# Redesigning a nanobody against a DUF4430 domain-containing protein

The target is a DUF4430 domain-containing protein, or one domain of it: MRSSLFFALFSALVASVQSQSVKVTLEIDGKDFTGTIPITTGPRPVFDGTLCDAGSNSATPTTALVDASDKFEFNVQSHYDEALKDFIITAIDVDEADSAYQWNIYVNNALITNGGCHVAVTGGDQVKFALEPIQ

The starting nanobody is: EVQLVESGGGLVQPGGSLTLSCAASGSGATIKVMAWYRQAPGKKRELVAEITRRGSTDYMDSVKGRFTISRDNAKNSVYLQMNSLRAEDTAVYYCAAQAIYGREITPPHWGQGTLVTVSS

All structures and binding changes here are computed predictions, unconfirmed by measurement. Numbering is sequential along each chain, without an antibody scheme.

The nanobody sits over target Lys71 and Phe72, at the end of a helix, and the adjoining Glu73. In CDR1, Lys32 lies against Phe72 and forms a salt bridge with Glu73, while Val33 touches Lys71 and Phe72. In CDR2, Glu50 and Thr52 meet Lys71, and Arg53 and Arg54 pair with Glu73. In CDR3, Gln98, Ile100 and Ile105 gather around target Phe72, while Arg103 and Ile105 make backbone hydrogen bonds with target Thr34.

Below, substituted residues always belong to the binder, and the residues they touch to the target.

1. The first design has glycine in place of Arg53, valine in place of Ser56 and glutamate in place of Asp58. Arg53 pairs with Glu73, Ser56 has no lasting contact, and Asp58 grazes Thr40. This is a poorer predicted binder than the start. None of the new residues engages the target, so the lost salt bridge is a likely cost.

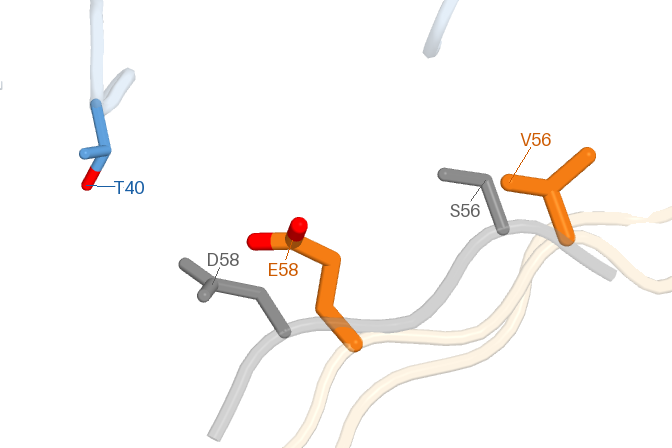
Glutamate in place of Asp58 and valine in place of Ser56, with target Thr40 (old side chains gray, new orange, target blue). Dashes in these pictures mark polar contacts in a single prediction; only those that persist from model to model count as bonds in the text.

2. Next come glutamine in place of Glu50, lysine in place of Arg54 and alanine in place of Gln98. The old residues meet Lys71, Glu73 and Phe72, respectively. The result is a far poorer predicted binder. It cannot be placed reliably on the target, though neutralizing a partner of Lys71 may contribute.

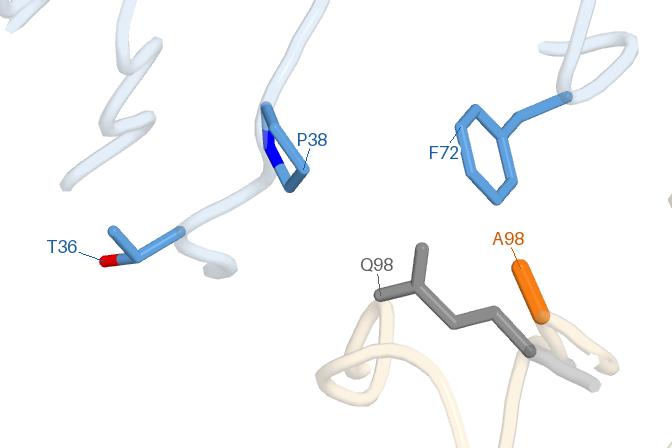
Alanine in place of Gln98, with target Thr36, Pro38 and Phe72.

3. Alanine goes in place of Lys32, which touches Phe72 and pairs with Glu73. This makes a poorer predicted binder. Ala32 still touches Phe72 but cannot form the salt bridge, suggesting that the lysine's charge matters.

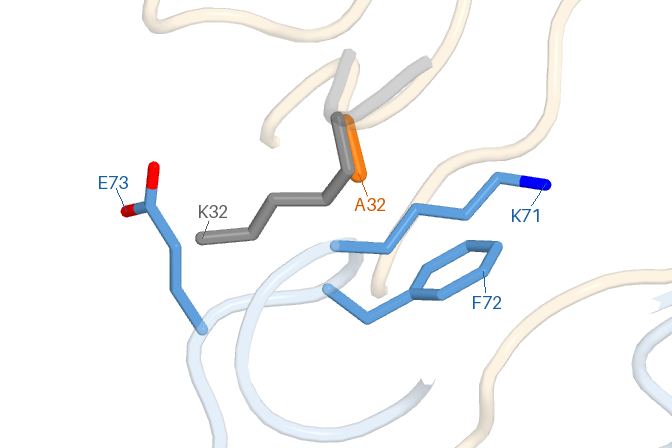
Alanine in place of Lys32, with target Lys71, Phe72 and Glu73.

4. This design has serine in place of Thr30, glutamate in place of Asp58 and arginine in place of Glu104. Thr30 has no stable partner, while Asp58 grazes Thr40 and Glu104 grazes Thr34. A better predicted binder, it becomes the running best. The longer Glu58 rests against Thr40 and hydrogen-bonds to it, while the other two gain no contacts. That bond may help, although Glu58 does not make it in design 1.

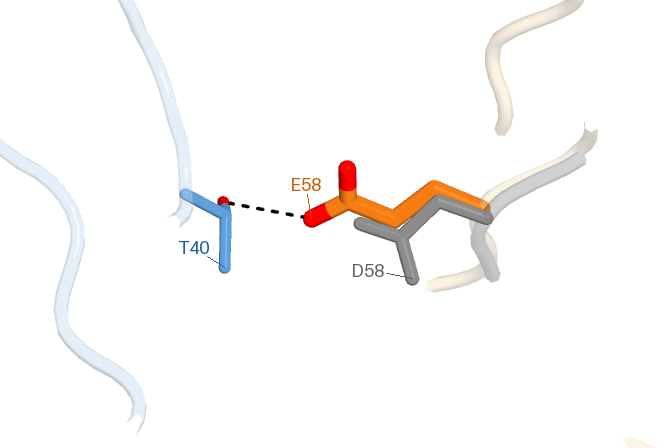
Glutamate in place of Asp58, with target Thr40.

5. Glycine goes in place of Arg53, valine in place of Gln98 and glutamate in place of Arg104. Arg53 pairs with Glu73, Gln98 touches Phe72 and bonds to the Thr36 backbone, and Arg104 brushes Thr34. The design is a far poorer predicted binder. Val98 keeps the Phe72 contact, but the salt bridge and hydrogen bond vanish, and binder Glu58 leaves Thr40. These losses probably add up.

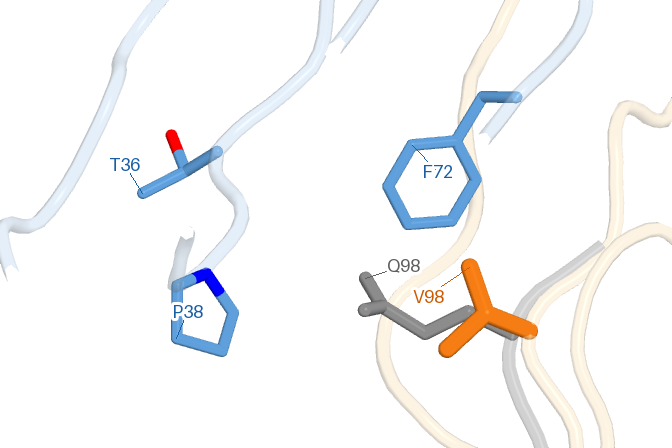
Valine in place of Gln98, with target Thr36, Pro38 and Phe72.

6. Here glutamate stands in place of Val33, tyrosine in place of Arg53 and valine in place of Ile100. Val33 touches Lys71 and Phe72, Arg53 pairs with Glu73, and Ile100 brushes Phe72. A far poorer predicted binder results. Glu33 gains a salt bridge to Lys71 but loses Phe72, Tyr53 finds no partner, and other CDR2 contacts loosen. One new charge pair apparently cannot make up for this.

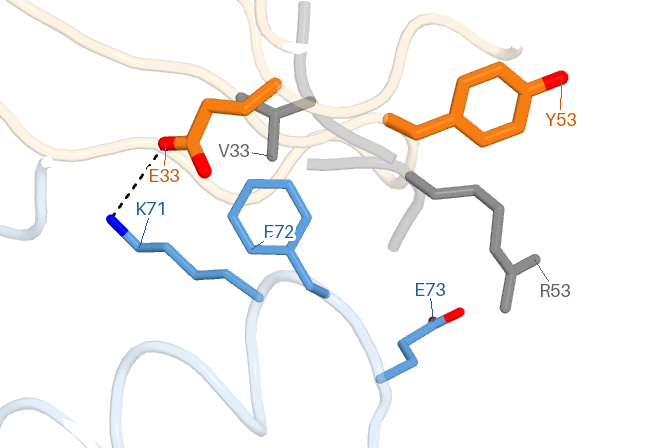
Glutamate in place of Val33 and tyrosine in place of Arg53, with target Lys71, Phe72 and Glu73.

7. The substitutions are glycine in place of Arg53, aspartate in place of Glu58 and glutamate in place of Arg104. The old residues meet Glu73, Thr40 and, faintly, Thr34. This is a far poorer predicted binder. Neither Gly53 nor Asp58 holds a contact, and losing two polar anchors probably explains the drop.

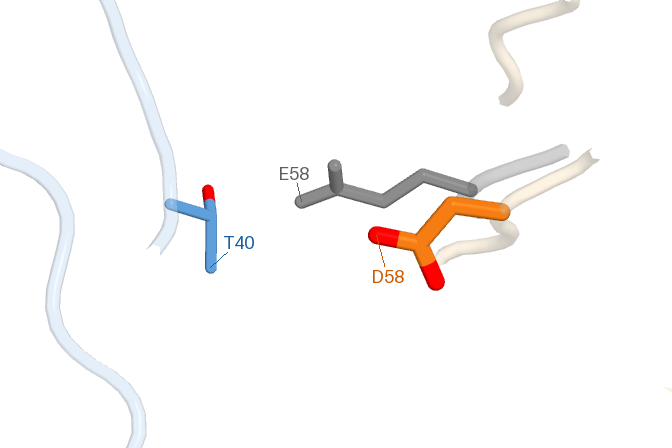
Aspartate in place of Glu58, with target Thr40.

8. Aspartate goes in place of Thr52, which lies against Lys71. The design is a better predicted binder and becomes the running best. Asp52 stays against Lys71, while binder Arg54 shifts its packing from Glu73 to Asp70. A negative charge near the lysine plausibly helps, even without a salt bridge.

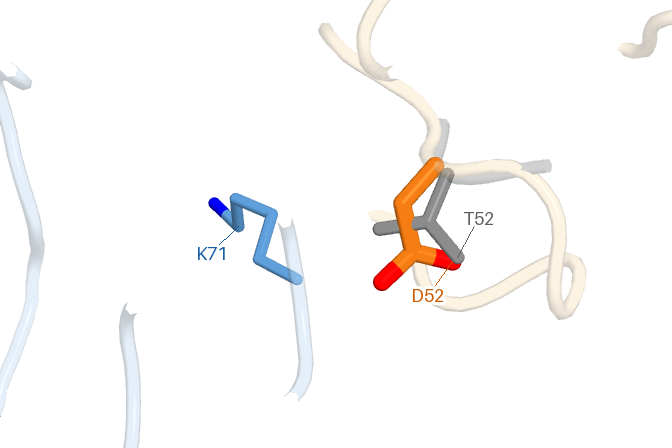
Aspartate in place of Thr52, with target Lys71.

9. This design has histidine in place of Lys32, glutamine in place of Glu50 and leucine in place of Glu58. The old residues form salt bridges with Glu73, Lys71 and Lys23, respectively, and Glu58 also bonds to Thr40. It is a far poorer predicted binder. His32 and Leu58 still touch the target and Gln50 grazes it, but all three bridges are gone. Contact alone seems a weak replacement for charge pairing.

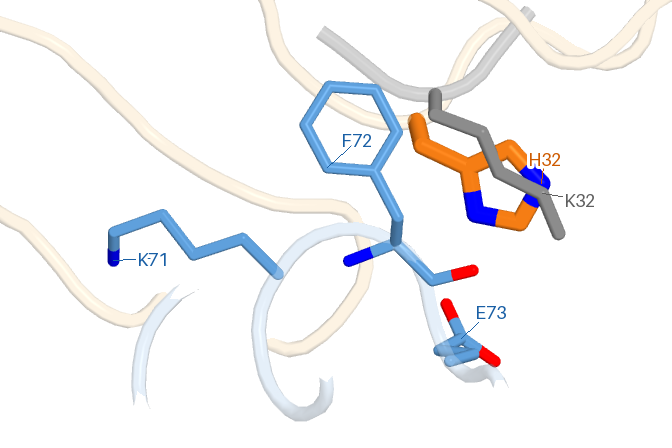
Histidine in place of Lys32, with target Lys71, Phe72 and Glu73.

10. Glutamate goes in place of Asp52, beside Lys71. The outcome is a poorer predicted binder. Glu52 still touches the lysine, while binder Arg54 moves from Asp70 back to Glu73. Since the charge is unchanged, the extra length probably fits less well.

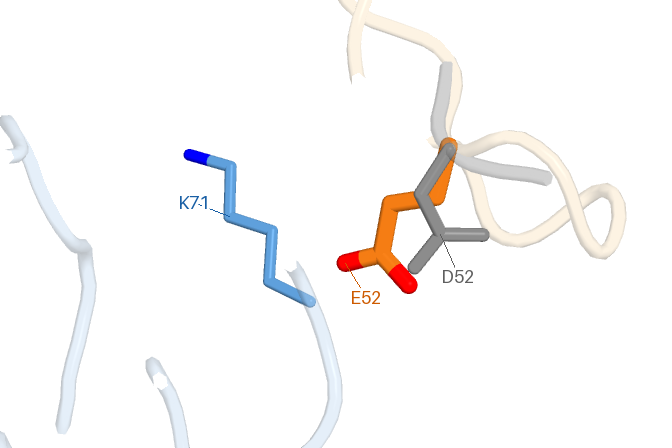
Glutamate in place of Asp52, with target Lys71.

11. Next are threonine in place of Asp52, aspartate in place of Glu58 and arginine in place of Gly102. Asp52 touches Lys71, Glu58 engages Lys23 and Thr40, and Gly102 has no lasting partner. Together they give a far poorer predicted binder. Thr52 keeps its contact without the charge, and neither Asp58 nor Arg102 engages the target. Undoing the earlier changes at 52 and 58 is the likely cause.

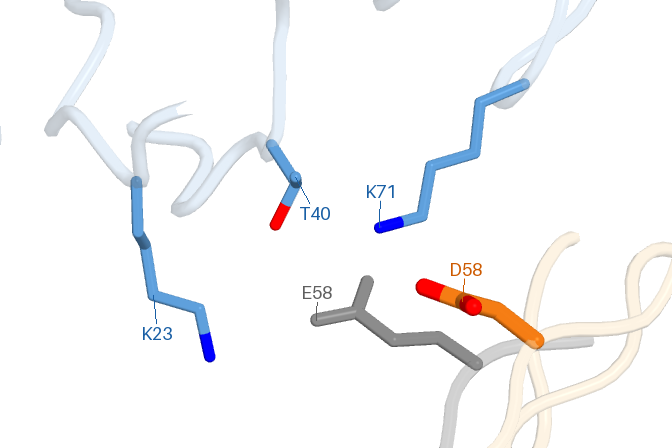
Aspartate in place of Glu58, with target Lys23, Thr40 and Lys71.

12. Arginine goes in place of Ile100, which brushes Phe33 and Phe72. This is a poorer predicted binder. Arg100 touches Phe33, bonds to the Glu73 backbone and pairs with Asp93, while binder Val33 loses Lys71. The contacts do not readily explain the decline, though shielding a charge from water among aromatic rings may be costly.

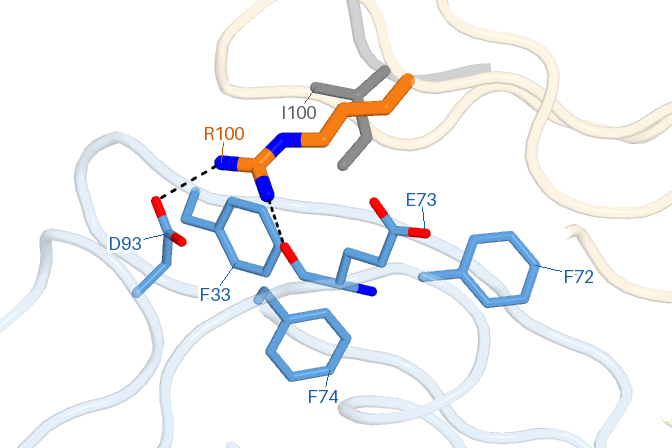
Arginine in place of Ile100, with target Phe33, Phe72, Glu73 and Asp93.

13. This design carries histidine in place of Arg53, threonine in place of Arg54 and tyrosine in place of Arg103. Arg53 pairs with Glu73, Arg54 touches Asp70, and Arg103 touches Asp32 and Val94 and pairs with Asp93. It is a poorer predicted binder. His53 and Tyr103 find new packing and backbone hydrogen bonds, but Thr54 disengages. The lost salt bridges may outweigh the gains.

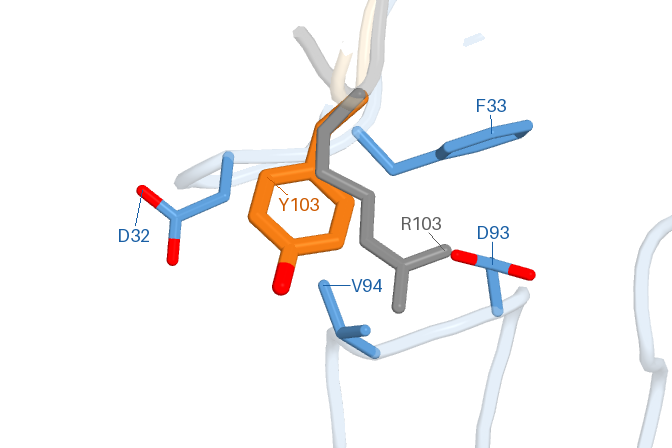
Tyrosine in place of Arg103, with target Asp32, Phe33, Asp93 and Val94.

14. Aspartate goes in place of Glu50, valine in place of Ser56 and glycine in place of Arg103. Glu50 pairs with Lys71, Ser56 has no stable contact, and Arg103 meets Asp32, Asp93 and Val94. The result is a better predicted binder and the new running best. Asp50 keeps the salt bridge, Val56 stays free, and Gly103 bonds backbone to backbone with Thr34. Binder Ile100 now settles against Phe33 and Phe74. Glycine may let CDR3 sit closer, but no substitution is tested alone.

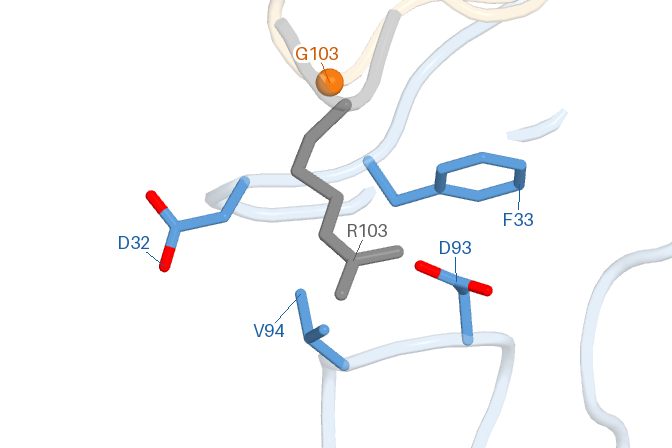
Glycine in place of Arg103, with target Asp32, Phe33, Asp93 and Val94.

15. Tyrosines go in place of Lys32 and Arg53, and glutamine in place of Ile105. The first two pair with Glu73, while Ile105 nestles among Phe33, Gly35, Ile37, Phe72 and Phe74. This makes a far poorer predicted binder. No reliable complex emerges, but removing two positive charges and putting an amide in a hydrophobic patch could both hurt.

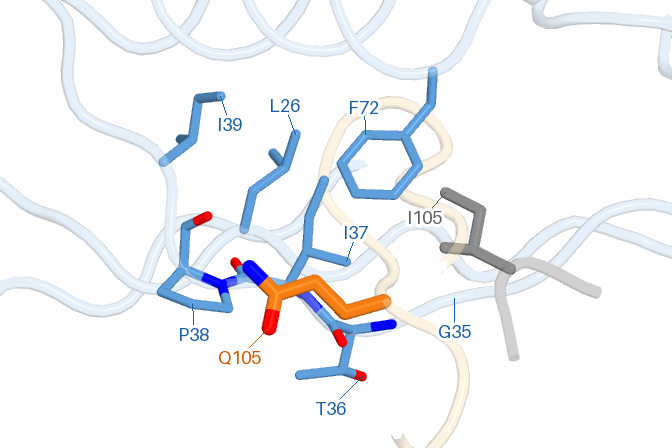
Glutamine in place of Ile105, laid onto the earlier design's pose, with target Gly35, Ile37 and Phe72.

16. This design has histidine in place of Val33, methionine in place of Arg53 and tyrosine in place of Arg54. Val33 touches Lys71 and Phe72, Arg53 pairs with Glu73, and Arg54 touches Asp70. It is a far poorer predicted binder. Its placement is uncertain, so crowding at position 33 and lost charge near Glu73 are only possible explanations.

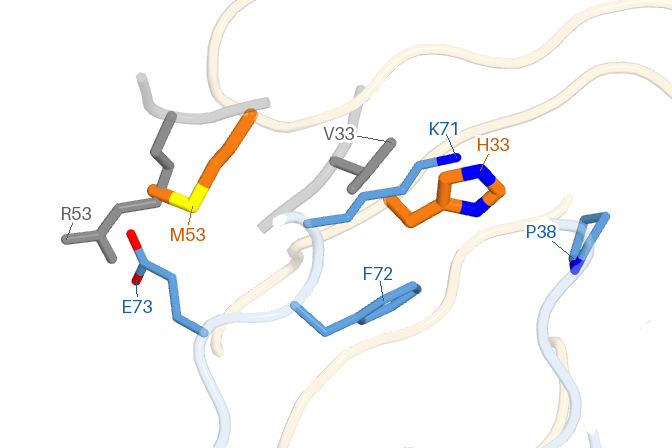
Histidine in place of Val33 and methionine in place of Arg53, with target Lys71, Phe72 and Glu73.

The best overall is design 14, a far better predicted binder than the start. It carries Ser30, Asp50, Asp52, Val56, Glu58, Gly103 and Arg104: EVQLVESGGGLVQPGGSLTLSCAASGSGASIKVMAWYRQAPGKKRELVADIDRRGVTEYMDSVKGRFTISRDNAKNSVYLQMNSLRAEDTAVYYCAAQAIYGGRITPPHWGQGTLVTVSS

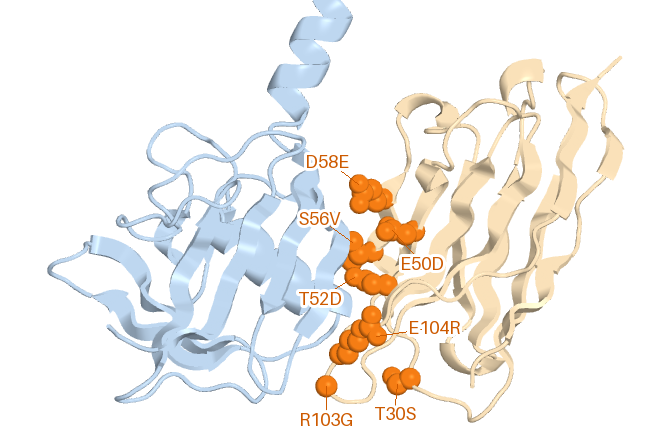
The final complex, with the target pale blue, the binder pale orange and the changed side chains as orange spheres.

Against this target, the predictions favor matched charges around a hydrophobic center. Target Glu73 is best met by positive side chains at binder positions 32 and 53, with the clearest evidence for Lys32. Target Lys71 suits acidic neighbors: an acid at 50, a short aspartate at 52, and a glutamate at 58 long enough to reach Thr40 as well.

They also favor keeping binder Val33, Gln98, Ile100 and Ile105 against target Phe72, with both isoleucines extending to Phe33 and Phe74. Binder positions 103 and 105 hold target Thr34 through their backbones, and glycine suffices at 103. The predictions argue against stripping the charges facing Lys71 and Glu73, lengthening the acid at 52, shortening the one at 58, or putting polar side chains at 33, 100 or 105, although several of these warnings rest on combined substitutions.